# A minibinder against an IPExxxVDY family protein from Bacteroidota

The starting design is a 63-residue minibinder with two helices and one strand. The strand pairs with the N-terminal strand of the target, an IPExxxVDY family protein from Bacteroidota, while the first helix lies across the neighbouring surface.

Target sequence: MSNTIKMNLPESFDFTLIAIITSEPIYRLGWLLNQSLKIDLKEDRPLQIYHAKRKIVQEFDHFRQLGTHDQPEVNLIQNRSLNGHFTEEQKQVDFWLKFEPRKEGASTLVEKIKSIQNISLAFEANPGSLKSKDRFIFSLGEEV

Starting binder: SEEERKRVDFLLRKMRKRAYLVSREAGIKSGVLEFTYDPGDLEEAKRNFKKGLRRFIEKYGNQ

Modelled complex:
């Protein structure tokens, strides 16, 4: 049976966001997260994010689990680049881990991450409190 | 079935994300995108979404 769908736009778009502080390189962290969280992060092309005020493209190393109907989209993003941070308001964060759609029980995820060797700190961030919130919403070439 | 619901939920989320990104790129501050969605015919739903998105841009994109 068909229905009319109405989307009030721009609509809030939510996700779970976890900050990670560690000296581990991204490829090692990705592997550790896969084992601890039972996910499948794989190296992907760096994120290319246009910074409108600076008129530059910034590149951020990136590991990804592809979202499907059976699993969430997961993005592991290095916060530092050669020409700035993904989040300038949180420069001390080494990596961002994003789950889309928003995942219930994020505190359990944080506890598992904290248990990984060489993780100095991990915490859930409220995307709504970040000036950089919209930078976390991007397309990687997926089509509807 | 549960598998069918998962596929529907996933498709709807992709549609919402694309609509969000298009709205942001177009600088649209407020608007309503409408289309007919039939969970029994996802390909027609995709076509209807694309048409709805085109109508949305035409209606609200002339700011």
């Amino acid at each position: 049976m068909s229905n009319t769908i109405k989307m009030n736009l721009p609509e809030s778009f939510d996700f779970t966001l976890i900050a990670i502080i560690t000296s581990e390189p991204i490829y090692r962290l990705g592997w550790l997260l896969n084992q601890s969280l039972k996910i499948d992060l794989k190296e992907d092309r760096p994120l290319q994010i246009y910074h409108a005020k600076r008129k530059i493209v910034q590149e951020f190393d990136h590991f990804r689990q592809l979202g499907t109907h059976d699993q969430p989209e997961v993005n592991l993003i290095q916060n530092r680049s050669l020409n700035g941070h993904f989040t300038e308001e949180q420069k001390q964060v080494d990596f961002w881990l994003k789950f889309e759609p928003r995942k219930e029980g994020a505190s359990t995820l944080v506890e598992k991450i904290k248990s990984i060797q060489n993780i100095s700190l991990a915490f859930e961030a409220n995307p709504g409190s970040l000036k950089s919130k919209d930078r976390f919403i991007f397309s990687l070439g997926e089509e509807v | 079935s549960e598998e069918e619901r998962k596929r529907v939920d996933f498709l709807l989320r992709k549609m919402r994300k694309r609509a969000y990104l298009v709205s942001r790129e177009a600088g649209i501050k407020s608007g309503v995108l409408e289309f007919t969605y039939d969970p029994g015919d996802l390909e027609e739903a995709k076509r209807n979404f694309k048409k709805g998105l085109r109508r949305f841009i035409e209606k609200y994109g002339n700011q």

Nothing here comes from the bench: the structures and all changes in binding are computed predictions.

Binder G31, L33, F35 and Y37 make main-chain hydrogen bonds to target L9, M7, I5 and N3, respectively. Helix 1 runs from the target's H69 loop, past F13 and E100, to the stretch between D134 and S139. Helix 2 touches target L9 and the C-terminal V144. Each mutant is made from, and compared with, the current lead, which at first is this design.

## The helices and the loop after the strand

Binder E3, near the start of helix 1, hydrogen-bonds to target H69 but sits close to the like charge of target D70. Relative to the current lead, E3->N is predicted to bind about the same. The asparagine holds no steady contact with the target, so relief from repulsion may offset the lost hydrogen bond, or neither may matter much. E3 stays.

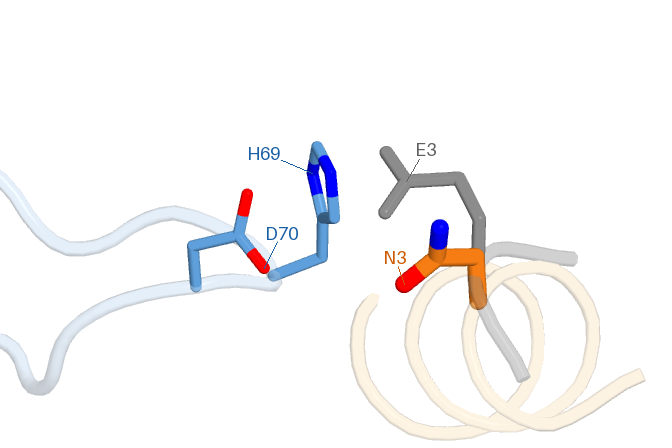
E3->N beside target H69 and D70, with the old side chain in gray, the new one in orange and target residues in blue. These views use one predicted model apiece and draw its polar contacts as dashes; the discussion ignores those that don't recur across predictions.

Further along the helix, A19->M replaces a methyl group that rests against target L9. With this mutation, the binder is predicted to hold the target more strongly. The methionine reaches target M7, N8 and L9, and its surroundings adjust: binder L11 meets target V144, binder M15 meets target M7, and binder S23 meets target L9. Meanwhile binder L33 and F56 let go of L9, and binder R16 loses its salt bridge to target E11. A long, flexible, nonpolar side chain probably fills space against the target strand that alanine leaves open. This mutant becomes the current lead.

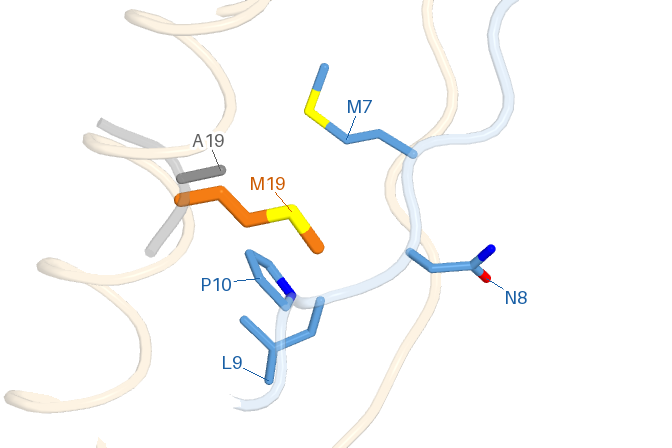
A19->M with target M7, N8, L9 and P10.

Binder L42, at the beginning of helix 2, has no lasting contact with the target. Adding L42->P is expected to make binding tighter. The proline does not engage the target either, and the only change is that binder L11 leaves target V144, so the contacts don't explain the gain. Proline is often comfortable in the first turn of a helix and might steady the binder's fold, but that is conjecture. P42 is carried forward with M19.

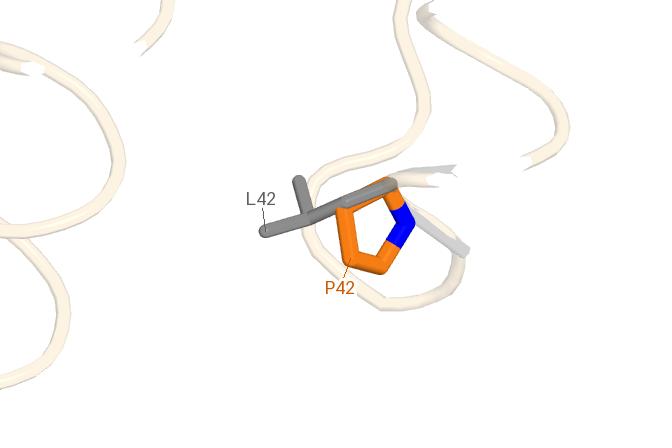
L42->P, with no target residue near enough to be drawn.

In the same helix, binder F49 leans on target V144. Compared with the current lead, F49->W is modelled as binding about equally well. Tryptophan keeps that contact, and binder R18 picks up hydrogen bonds to target S139 and the backbone of target E142. These bring no clear benefit, perhaps because polar groups near the target's tail are served as well by water. The lead keeps F49.

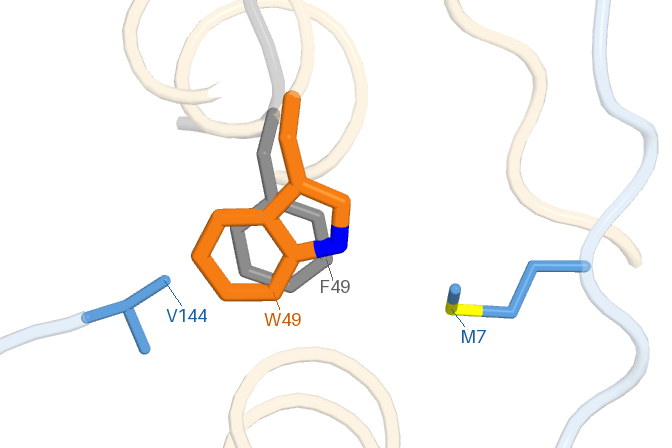
F49->W with target M7 and V144.

Binder P39, in the loop after the strand, only grazes target M1. If it is mutated by P39->V, the binder is expected to bind about as strongly as before. Valine is just as marginal a neighbour of M1, which suggests that this corner contributes little with either residue. P39 remains.

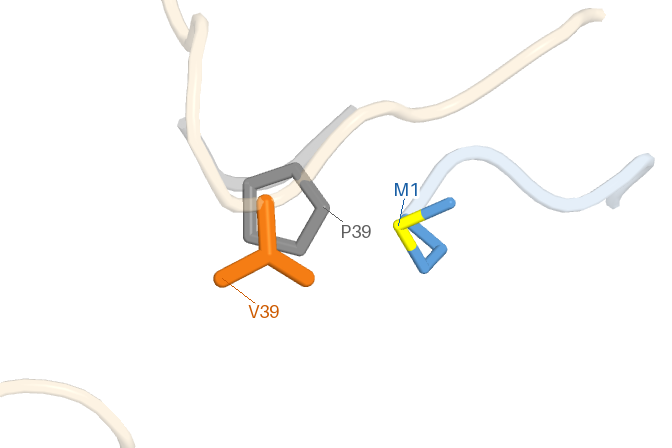
P39->V next to target M1.

## The paired strand and the helix beside it

Binder V32, at the start of the strand, lies against target K6. Introducing V32->I makes little difference to predicted binding. Isoleucine touches the same lysine and nothing new, so one extra carbon apparently adds too little reach. The mutation is set aside.

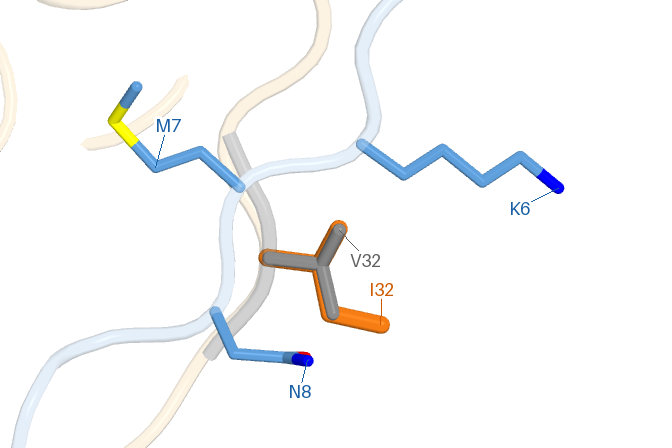
V32->I with target K6, M7 and N8.

V32->F puts an aromatic ring in place of that same valine against target K6. Relative to the current lead, this mutant is predicted to bind more tightly. Phenylalanine covers both K6 and N8 of the target. Binder L33 also settles against target M7, while binder R18 stops packing against target V144. Since K6 and N8 project from the same side of the target strand, the likely explanation is that a broad ring can span them where valine and isoleucine cannot. F32 joins M19 and P42 in the current lead.

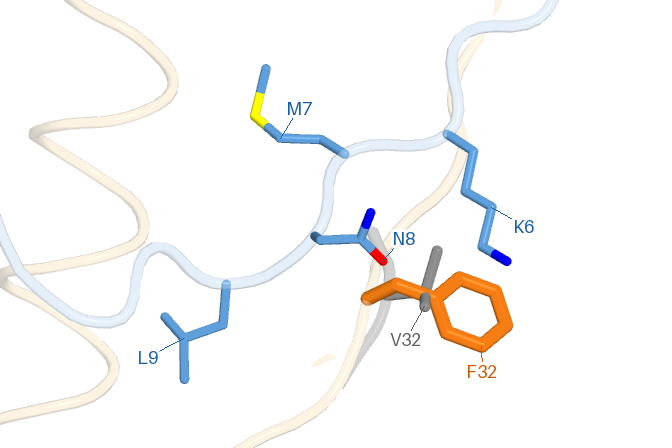
V32->F with target K6, M7, N8 and L9.

On helix 1, binder R13 forms a salt bridge with target E100, hydrogen-bonds to the backbone of target D14 and touches target P101. With R13->F, the binder is predicted to bind about as strongly. Both polar interactions go, and the ring lies against the target's F13, E100 and P101 instead. Nonpolar contact seems to make up for what is lost without exceeding it, and the arginine is retained.

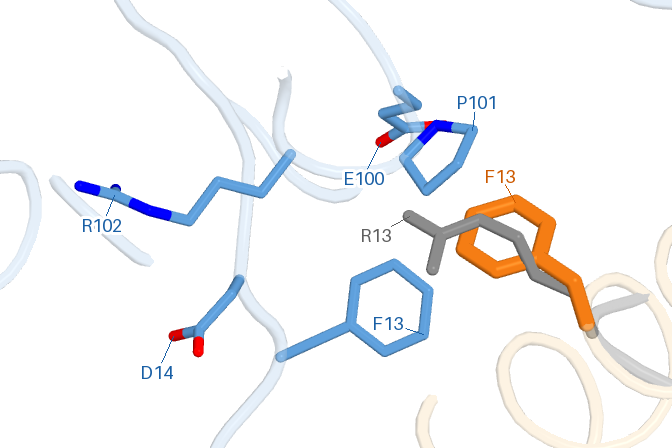
Binder R13->F among target F13, D14, E100, P101 and R102.

Back on the strand, binder T36 brushes target S2, N3 and T4. Adding T36->Y is expected to leave binding much as it is. The tyrosine does rest on target N3 and hydrogen-bond to it, but a contact near the end of the paired strands may be too exposed to be worth much. T36 stays.

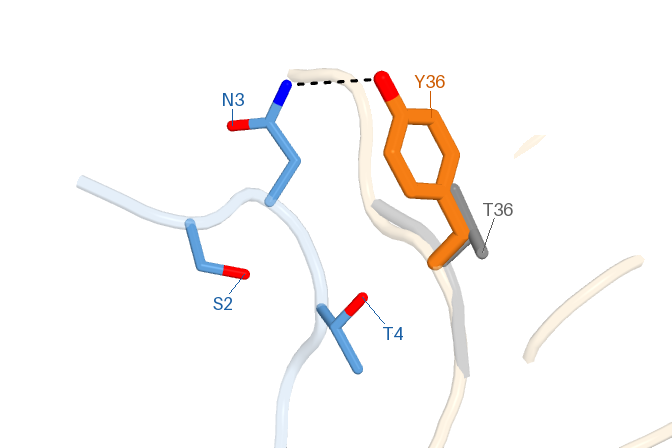
T36->Y alongside target S2, N3 and T4.

Binder L33 engages target M7 through both main-chain hydrogen bonding and side-chain packing. Against the current lead, L33->R is predicted to bind far worse. The backbone pairing survives, but the packing against M7 is gone. Contacts also shift further along: binder L12 and Y37 gain packing with target I5 and N3, respectively, binder T36 hydrogen-bonds to target T4, and binder D38 leaves target S2. The likely trouble is a charged group entering the nonpolar seam between binder and target, where it would be costly to strip of water. The lead keeps its leucine.

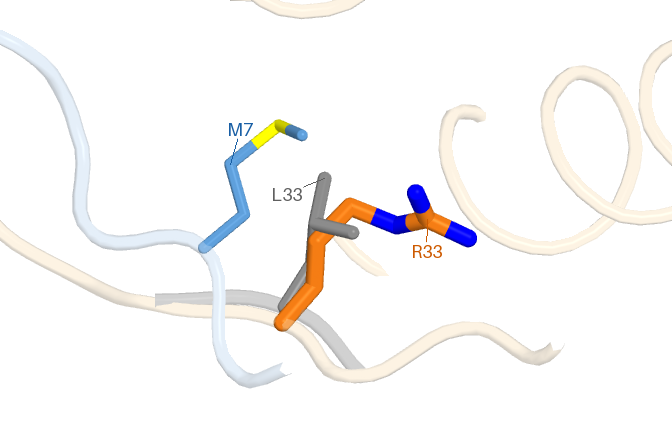
L33->R opposite target M7.

## Helix 1 against the target's C-terminal stretch

Binder L21 sits on target I137, F138 and S139. If the binder carries L21->I, it is expected to hold the target about as firmly. Isoleucine meets the same residues, and binder R18 regains its packing with target V144. The patch appears to accept either shape of aliphatic side chain, and L21 is left in place.

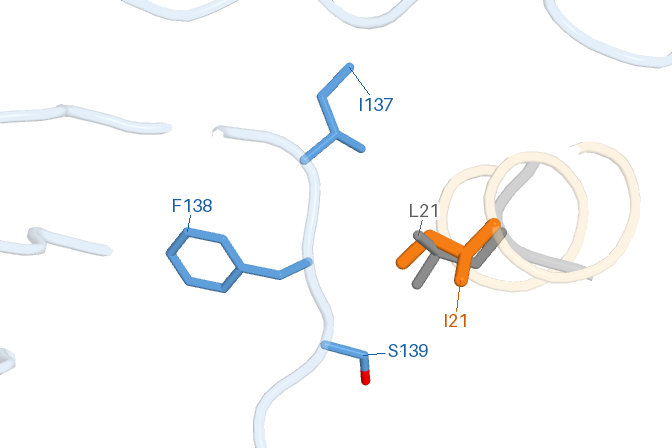
L21->I with target I137, F138 and S139.

A turn later, binder R24 lies against target D134 and donates hydrogen bonds to the backbone of D134 and I137. Making the change R24->K leaves the computed affinity roughly where it is. Lysine trades those contacts for a salt bridge with D134. Binder F56 returns to target L9, and binder L21 slips off target S139. Either cation seems able to find a partner here, so the lead continues with R24.

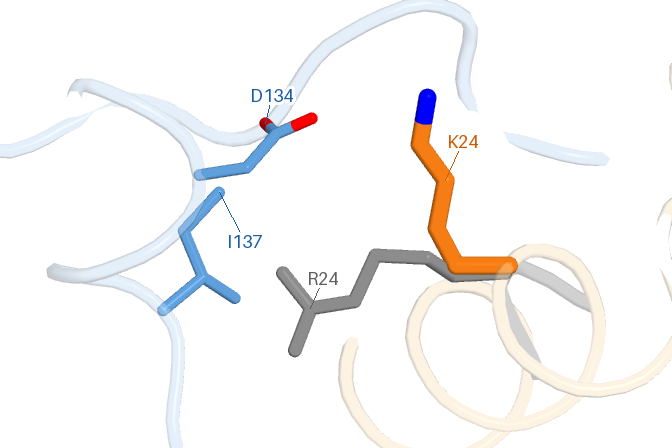
R24->K near target D134 and I137.

## Around target I5 and M7

Binder L12, on helix 1, makes only glancing contact with target I5 and M7. Relative to the current lead, L12->M is modelled as binding about the same. Methionine makes fuller contact with I5, but binder F35 and Y37 already cover that residue, which may leave little to gain. The mutation is not kept.

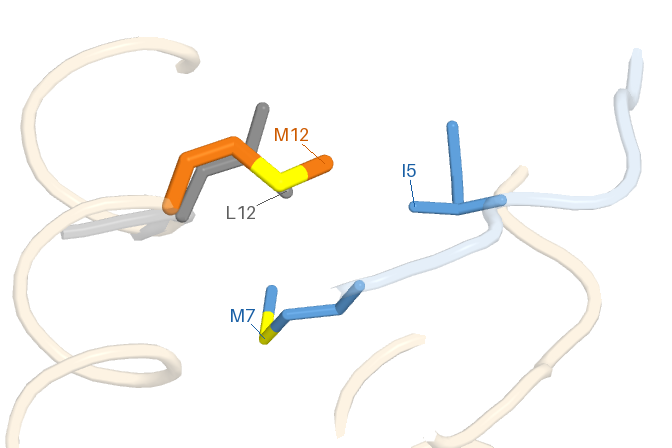
L12->M with target I5 and M7.

L33->M returns to the binder leucine that pairs with the backbone of target M7 and rests against that residue. With this mutation, the binder is predicted to bind about as strongly as the current lead. Like arginine, methionine keeps the main-chain pairing and loses the packing on M7. Loss of that contact alone is therefore unlikely to explain the arginine result, which points more towards its charge or its bulky polar tip. L33 stays.

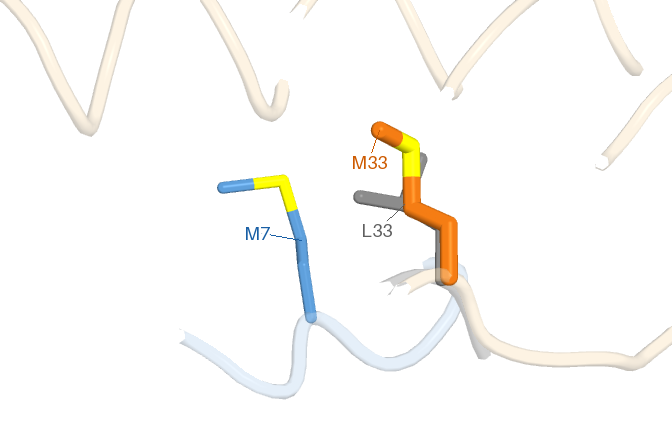
L33->M opposite target M7.

## The H69 loop and the target's tail

Binder R7 lies against target H69 and hydrogen-bonds to it. Adding R7->Q is expected to have little effect on binding. Glutamine keeps the packing but loses the hydrogen bond. Together with E3->N, this suggests that neither hydrogen bond to H69 is worth much by itself. R7 is retained.

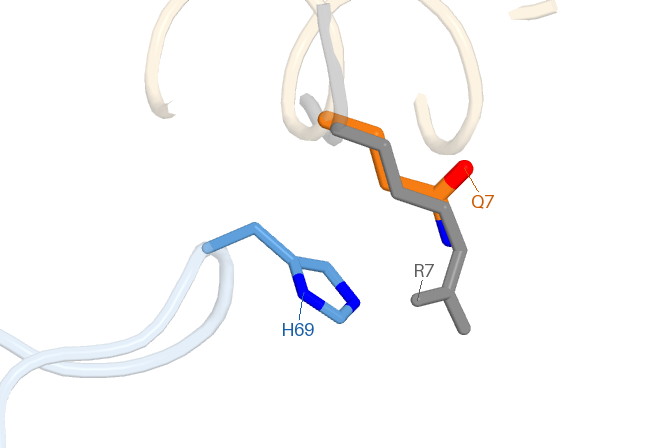
R7->Q beside target H69.

In the current lead, binder R18 hydrogen-bonds to the backbone of target V144. By comparison, the R18->K mutant is predicted to bind about equally well. The lysine finds no stable partner on the target, while binder K46 comes to rest against V144. The target's tail may be adaptable enough that no single polar contact is decisive. The lead is unchanged.

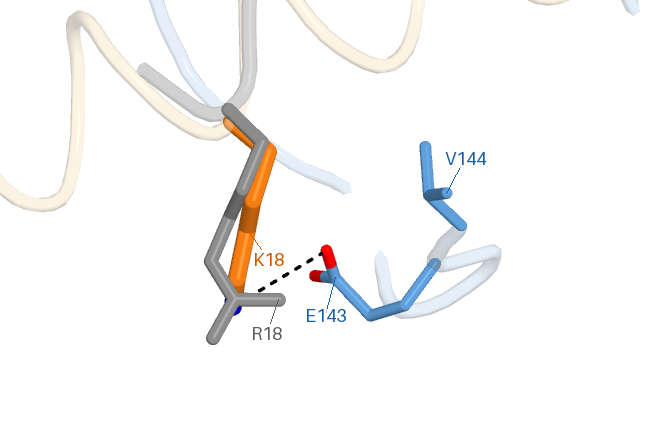
R18->K near target E143 and V144.

## The whole interface

The best design of the run is A19->M + V32->F + L42->P. It is predicted to bind far better than the starting design, and its interface is modelled with confidence.

Final binder: SEEERKRVDFLLRKMRKRMYLVSREAGIKSGFLEFTYDPGDPEEAKRNFKKGLRRFIEKYGNQ

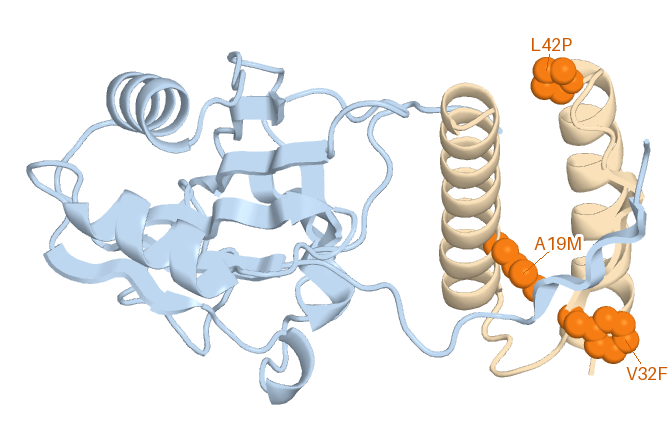
The final complex, with the target in pale blue, the binder in pale orange and the side chains changed by A19->M + V32->F + L42->P as orange spheres.

The predictions favor a binder that pairs with the target's N-terminal strand, through the backbone of binder residues 31, 33, 35 and 37, and then covers that strand's side chains. That calls for a long nonpolar residue such as methionine at binder position 19, against target M7 to L9, and an aromatic ring at position 32, across target K6 and N8. Position 33 does well with leucine or methionine, while binder F35 and Y37, which were not varied, cover target I5. Away from the interface, proline is favored at binder position 42, possibly for the sake of the fold.

The rest of the modelled interface is more tolerant. Binder position 21 takes leucine or isoleucine, 24 takes arginine or lysine, 13 takes arginine or phenylalanine, and 49 takes phenylalanine or tryptophan. Adding or removing peripheral hydrogen bonds, at target N3, H69 or the tail, scarcely moves predicted binding. What the predictions warn against is arginine at binder position 33 and, by inference, other charges in the nonpolar seam beside target M7.